# Interface mutations in a minibinder against a winged helix-turn-helix protein

The target was a winged helix-turn-helix domain-containing protein from Burkholderiales.

Target sequence: MNARQHALSLILARLPGNDAGTQRARMLAAMRELGSITTFEAMRFLDVFDPRPRIHELRHRHGHHITTAMRAEQTESGVLHRVGVYFLSSGGGGTC

Starting minibinder sequence: SPEELLKPLMKELKKELAKADTQEEKFAAMKRLAEKYFGKKMPRIASRMINYIQNIHEYFKKRGGELSDQELLDSVPQVFVRVVESVEYEDNQ

Computed backbone of the complex, before any changes:
Amino acid sequence: MNARQHALSLILARLPGNDAGTQRARMLAAMRELGSITTFEAMRFLDVFDPRPRIHELRHRHGHHITTAMRAEQTESGVLHRVGVYFLSSGGGGTC
Amino acid sequence: SPEELLKPLMKELKKELAKADTQEEKFAAMKRLAEKYFGKKMPRIASRMINYIQNIHEYFKKRGGELSDQELLDSVPQVFVRVVESVEYEDNQ
Repeated sequence: MNARQHALSLILARLPGNDAGTQRARMLAAMRELGSITTFEAMRFLDVFDPRPRIHELRHRHGHHITTAMRAEQTESGVLHRVGVYFLSSGGGGTC
Repeated sequence: SPEELLKPLMKELKKELAKADTQEEKFAAMKRLAEKYFGKKMPRIASRMINYIQNIHEYFKKRGGELSDQELLDSVPQVFVRVVESVEYEDNQ
């Protein structure tokens, strides 16, 4: 387990729960503390079943400025997958 | 559809990315084409896309990272969809 994955596991451990609000809090913590979170990482290491609605809520209900870029990443099986990379952008992470 | 609106931009962008030598030139091409294709008819969309593309550029630049041409091409539809969504959300507030 690499350092990034370890940090994600600590976020999950500190913010346990299955409700949407806690899932958003875990994703937001990852973006603040680690710079970004991918869809794959949120599902696998933050126990977020469907990251895309959570990002939609963070953007529109909670006013966070979240940018998405697409990357190709290899999974543990070696297959290239297209993943969304989410990161907080200029604008103060919830101001505007 | 978003795919049909983006089709001419994506075709031209693919050619521009292949000619560019640096990440800076590639991101400049992306911003220029957003203005070219959407600046007149959808100026709020164009301006938001340019800002969004700049946010992507700055994120990877600060981290010493680069995006491949295919990753840049894959990102543009996401930029468009997210920007349209944000404008529509603001209009309904």

All structures and binding changes described here were computed from modelled interfaces, and none was measured.

## Contacts along the target's Thr67 to Arg71 strand and at His60

Round 1 mutated binder Tyr52 to Phe and Phe60 to Tyr, both in helix 3, and predicted affinity fell sharply. Tyr52 had rested against target Thr67 and hydrogen bonded to Arg59 and the Thr68 backbone, while Phe60 had covered target Ala69 and Arg71. One ring lost a hydroxyl and the other gained one. The variant could not be placed reliably on the target, and the two effects could not be separated.

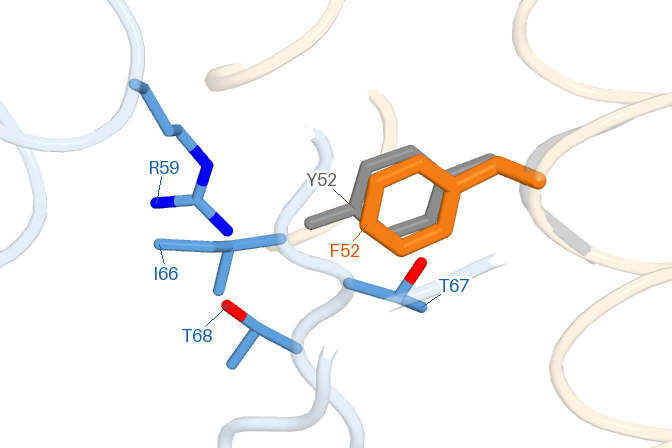
Binder Tyr52 to Phe, with the old side chain in gray, the new one in orange, and target Arg59, Ile66, Thr67 and Thr68 in blue. Only one of the repeated predictions is pictured each time, with dashes for its possible hydrogen bonds; a bond that most other predictions lack is treated as absent in the text.

In round 2, binder Ser75 to Met, in helix 4, was predicted to bind far worse than the starting design. The serine had lain against target Met70 and hydrogen bonded to its backbone. No dependable complex emerged with methionine, which lacks the hydroxyl and was probably too long for a site so close to the target's main chain.

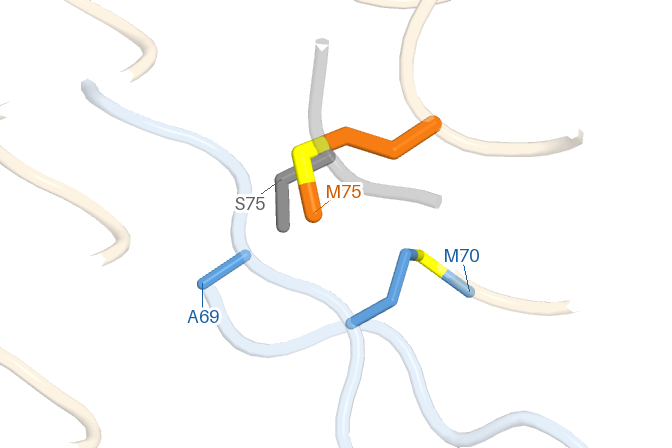
Binder Ser75 to Met, beside target Ala69 and Met70.

Round 3 changed binder Tyr89 to Glu, late in helix 4, and the modelled interface deteriorated severely. Tyr89 had leaned on target His60 and formed a hydrogen bond to its backbone. The variant's position was uncertain, but a carboxylate would plausibly replace neither the ring's broad surface nor its hydrogen bond donor.

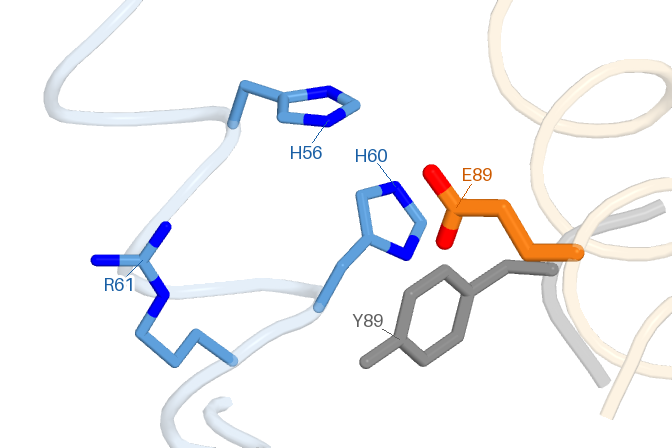
Binder Tyr89 to Glu, near target His56, His60 and Arg61.

Round 4 combined binder Phe60 to Val with Ser75 to Leu, a pair predicted to weaken binding greatly. No credible binding mode remained. Valine may have been too short to cover target Ala69 and Arg71, and leucine could not reproduce the serine's hydrogen bond to the target Met70 backbone. Either mutation might have been enough.

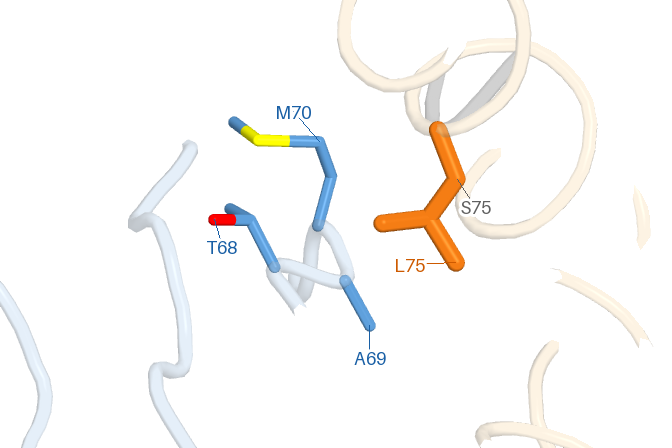
Binder Ser75 to Leu, with target Thr68, Ala69 and Met70.

Round 5 introduced binder Asn55 to Asp in helix 3 and Asp74 to His in helix 4. Predicted affinity fell. Asn55 had contacted target Thr67 and Ser89, and Asp74 had touched target Met70 and formed a salt bridge with target Arg82. The variant bound differently in the model, with His74 against target Leu10 and Ala13 and Asp55 just grazing target Ala3. Losing the salt bridge may have contributed, although neither mutation was tested alone.

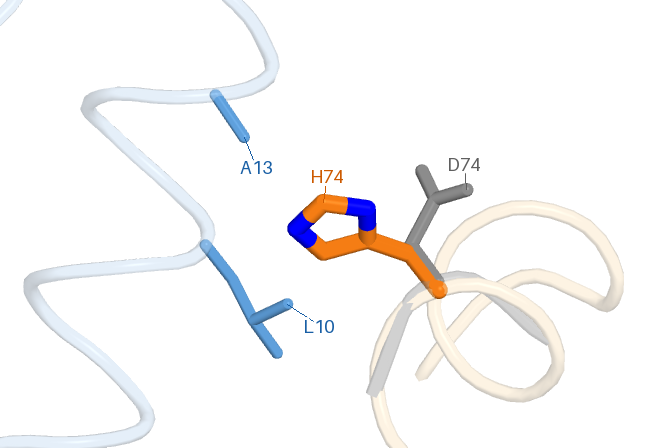
Binder Asp74 to His, with target Leu10 and Ala13.

In round 6, binder Phe60 to Gln was predicted to bind much worse. The contacts of the ring with target Ala69 and Arg71 gave way to no well-defined complex. This suggested that the alanine's methyl group and the arginine's aliphatic stem were better matched by a broad nonpolar surface than by a flexible amide.

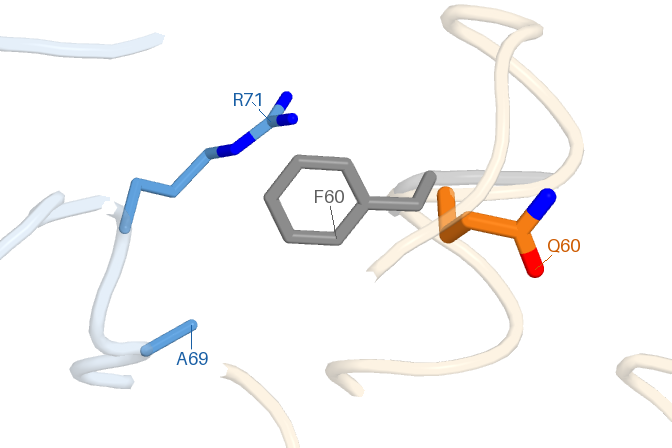
Binder Phe60 to Gln, beside target Ala69 and Arg71.

## The binder's third helix and the adjoining loop

Round 7 mutated binder Glu66 to Tyr, in the loop between helices 3 and 4, and predicted affinity dropped steeply. Glu66 had made only glancing contact with target Arg71, and the variant had no reliable placement. Removing a negative charge near that arginine may have mattered, but the contacts did not explain so large an effect.

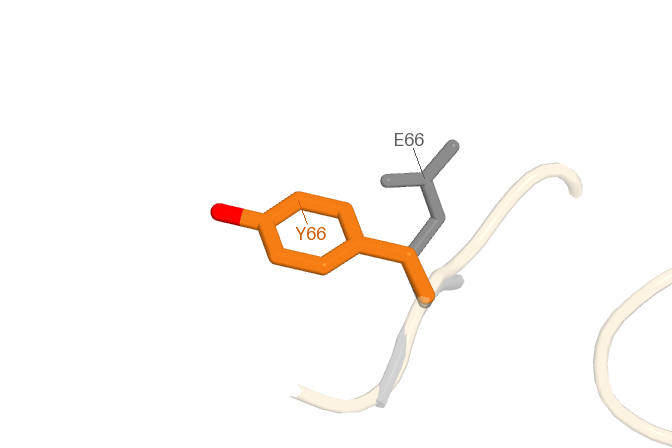
Binder Glu66 to Tyr, with no target residue near enough to be drawn.

With binder Tyr59 to Thr in round 8, the modelled interface deteriorated badly. This helix 3 tyrosine had lain against target Ser36 and Phe87 and hydrogen bonded to the serine. The threonine variant could not be positioned with confidence, and its short, branched side chain was presumably a poor substitute for a ring at this site.

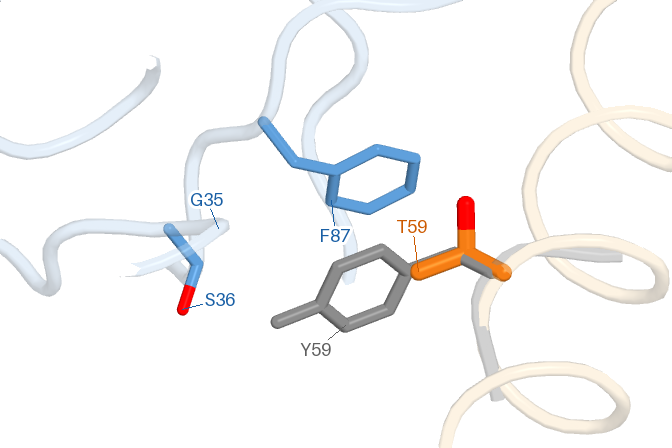
Binder Tyr59 to Thr, near target Gly35, Ser36 and Phe87.

Round 9 tested binder Asn55 to Tyr, which was predicted to weaken binding severely. The asparagine had fitted against target Thr67 and Ser89, whereas no trustworthy contacts could be assigned to the tyrosine. A bulky ring may have crowded a site bordered by these small polar residues.

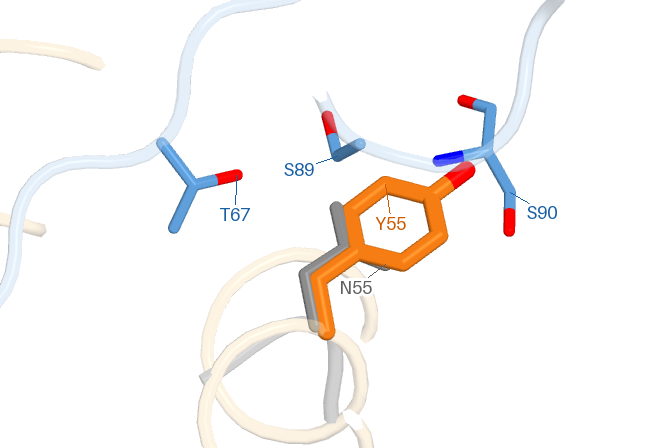
Binder Asn55 to Tyr, with target Thr67, Ser89 and Ser90.

Round 10 paired binder Ile56 to Gln in helix 3 with Gln78 to Arg in helix 4, and the variant was predicted to bind far worse than the start. Ile56 had covered target Thr67 and Ala69, and Gln78 had met target Met70. The binder shifted to another arrangement, leaving Gln56 against target Pro16 and Arg78 without a consistent partner. Lost hydrophobic packing or added positive charge near an arginine-rich surface could have been responsible.

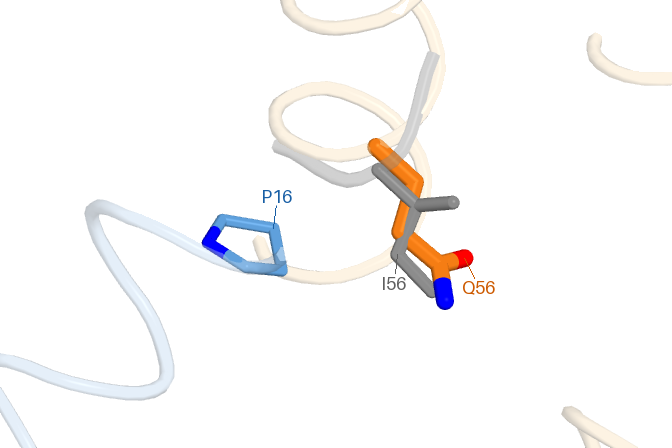
Binder Ile56 to Gln, with target Pro16.

## Around target Phe87 and Met70

Round 11 changed binder Tyr59 to His, and predicted affinity rose. Histidine kept the contact with target Phe87 but gave up those with Ser36, including the hydrogen bond. Taken with the threonine result, this implied that a flat ring against Phe87 mattered more than that bond, although the contacts did not show why histidine surpassed tyrosine. The variant became the best design so far, and His59 was carried forward.

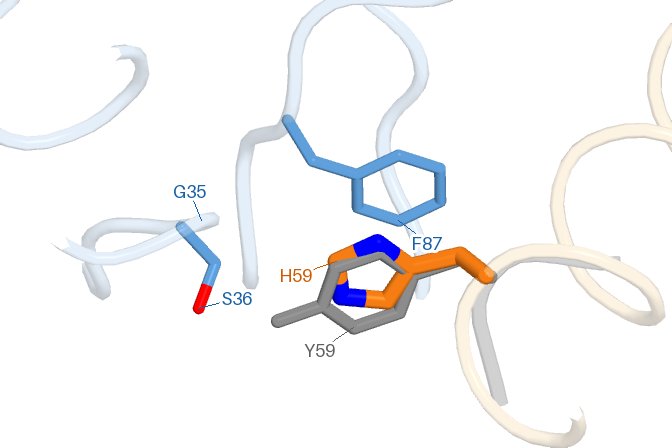
Binder Tyr59 to His, near target Gly35, Ser36 and Phe87.

In round 12, binder Ser75 to Val was predicted to bind far worse than the His59 design. The serine had still been hydrogen bonded to the target Met70 backbone, and the variant yielded no convincing complex. Valine is only modestly larger, so the missing hydroxyl or branching close to the main chain offered a likelier explanation than length alone.

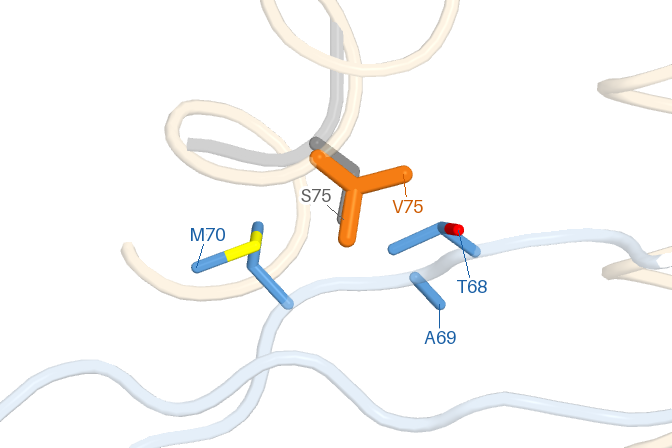
Binder Ser75 to Val, beside target Thr68, Ala69 and Met70.

Round 13 mutated binder His59 to Ile, and predicted affinity fell by a wide margin. Histidine had rested on target Phe87, but the isoleucine variant could not be located reliably. Hydrophobicity alone was apparently insufficient, since both beta-branched residues tried here fared poorly beside the two aromatic ones.

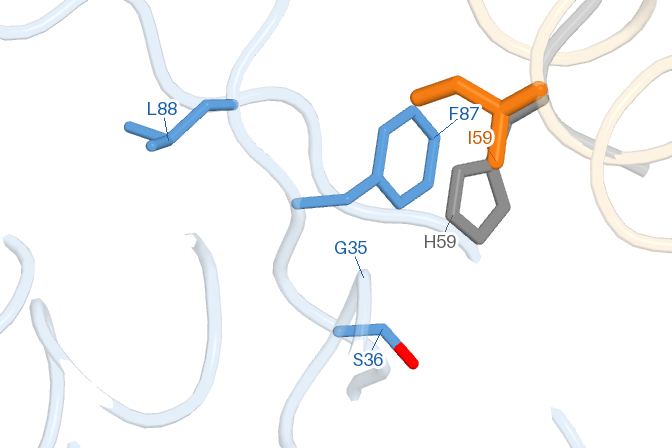
Binder His59 to Ile, with target Gly35, Ser36, Phe87 and Leu88.

Round 14 introduced binder Ser75 to Trp, and the modelled interface deteriorated drastically. The hydroxyl that had bonded to the target Met70 backbone was replaced by a large indole, and the binding mode became uncertain. Methionine, leucine, valine and tryptophan variants had all behaved alike, consistent with a tight site suited to a small polar residue.

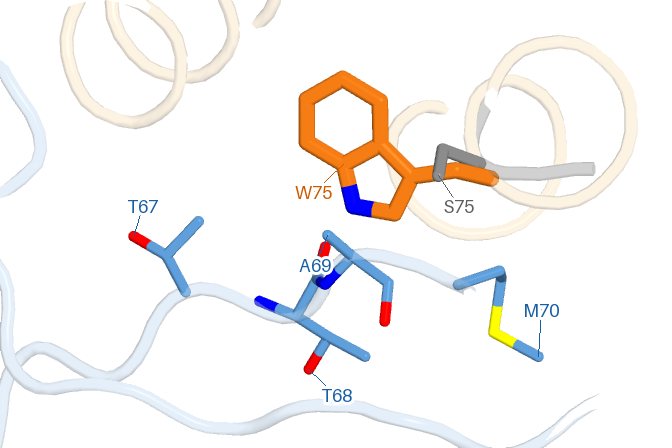
Binder Ser75 to Trp, near target Thr67, Thr68, Ala69 and Met70.

## Around target Thr67, Arg59 and His56

In round 15, binder Tyr52 to Glu was predicted to strengthen binding. The tyrosine's hydrogen bonds to target Arg59 and the Thr68 backbone were replaced by one to Thr67, against which the side chain still packed. Binder Asn55 also gained a hydrogen bond to target Ser89. The ring was thus dispensable, and a flexible acceptor may have fitted this polar patch better. Glu52 joined His59 in the best design so far.

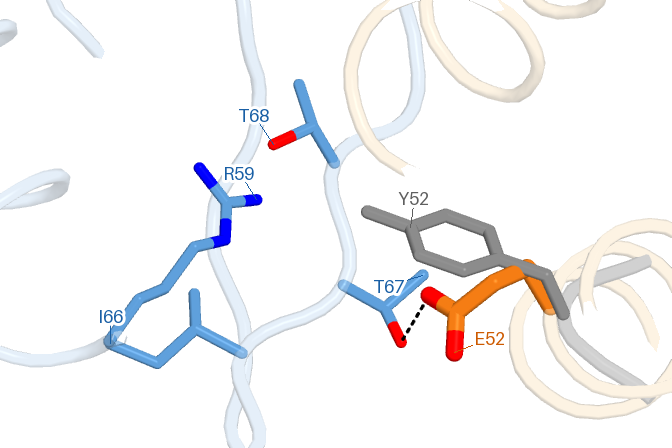
Binder Tyr52 to Glu, with target Arg59, Ile66, Thr67 and Thr68.

Round 16 combined binder Gly65 to Glu in the loop with Arg82 to Asp in helix 4, and the modelled interface improved. Gly65 had lacked a steady partner, whereas Glu65 formed a salt bridge with target Arg71. Binder Arg82 had pressed against the like-charged target Arg59, whereas Asp82 formed a salt bridge with it and a hydrogen bond to target Thr68. Binder Gln78 also came to rest on that threonine. Better charge complementarity was the likely cause, though the share of each mutation was unknown. Both were carried forward.

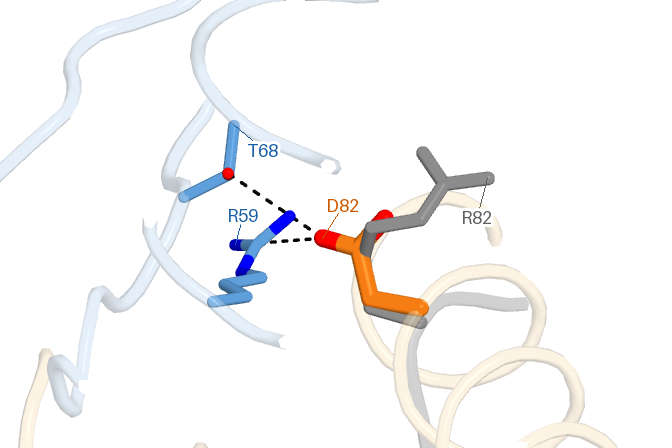
Binder Arg82 to Asp, beside target Arg59 and Thr68.

Round 17 changed binder Asn51 to Asp, in helix 3, and predicted affinity was essentially unchanged from the best design so far. The asparagine had only brushed target Gly92, and the aspartate lay against target Thr95. Both partners belong to the target's glycine-rich tail, which was probably too flexible to contribute much. The mutation was not retained.

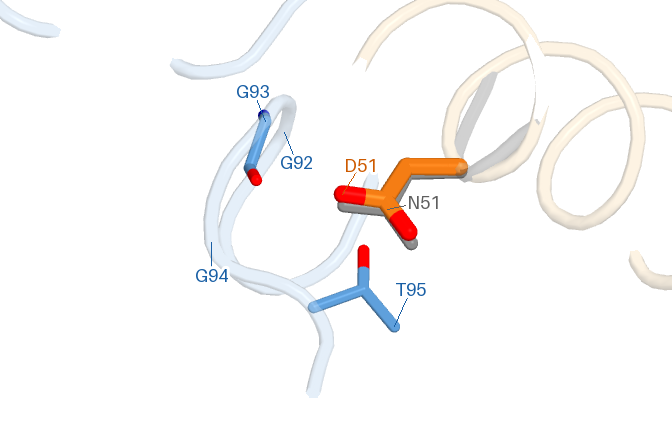
Binder Asn51 to Asp, near target Gly92, Gly93, Gly94 and Thr95.

In round 18, binder Glu85 to Arg, in helix 4, was predicted to bind about as well as the best design so far. Glu85 had packed against target His56 and hydrogen bonded to it, while arginine scarcely reached it. The bond from binder Asn55 to target Ser89 was also lost. The contacts did not account for this tolerance, unless those bonds were worth little. Glu85 was kept.

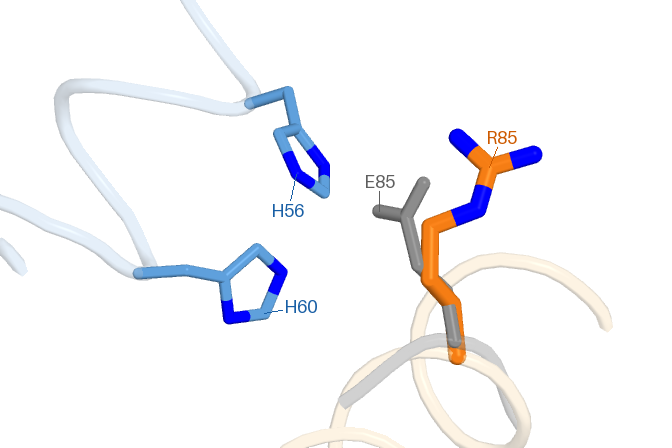
Binder Glu85 to Arg, with target His56 and His60.

## The interface as a whole

The highest-ranked variant was that of round 16, which carried Tyr52 to Glu, Tyr59 to His, Gly65 to Glu and Arg82 to Asp. It was predicted to bind far better than the starting design, and its interface was modelled with confidence.

Final minibinder sequence: SPEELLKPLMKELKKELAKADTQEEKFAAMKRLAEKYFGKKMPRIASRMINEIQNIHEHFKKRGEELSDQELLDSVPQVFVDVVESVEYEDNQ

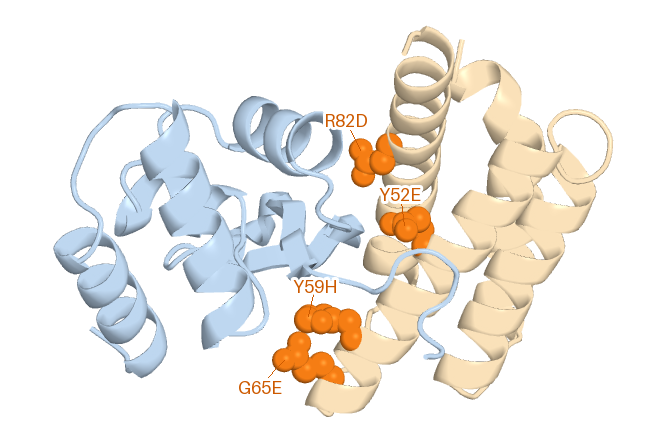
The final complex, with the target in pale blue, the binder in pale orange and the side chains that differ from the start as orange spheres.

The predictions favored a binder that laid helices 3 and 4 closely along the target strand from Thr67 to Ala72. In helix 3, this meant nonpolar Ile56 and Phe60 over target Ala69 and its neighbors, and an aromatic ring at position 59 against target Phe87, with histidine the best of those tried. Polar Glu52 and compact Asn55 supplied hydrogen bonds to target Thr67. In helix 4, the models favored a small hydroxyl-bearing Ser75 at the target Met70 backbone and Tyr89 against target His60, with neutral Gln78 lying over target Thr68 and Met70.

Around this center, the predictions favored acidic side chains facing the target's arginines: binder Glu65 and Glu71 with target Arg71, binder Asp74 with target Arg82, and binder Asp82 with target Arg59. Binder Glu66 was also preferred to tyrosine, for unclear reasons, while positions 51 and 85 each tolerated the one substitution tested. The models argued against larger nonpolar residues at binder position 75, beta-branched residues at 59, a bulky ring at 55, and flexible polar replacements for the rings at 60 and 89. On the weaker evidence of paired mutations, they also disfavored positive charge at binder positions 78 and 82.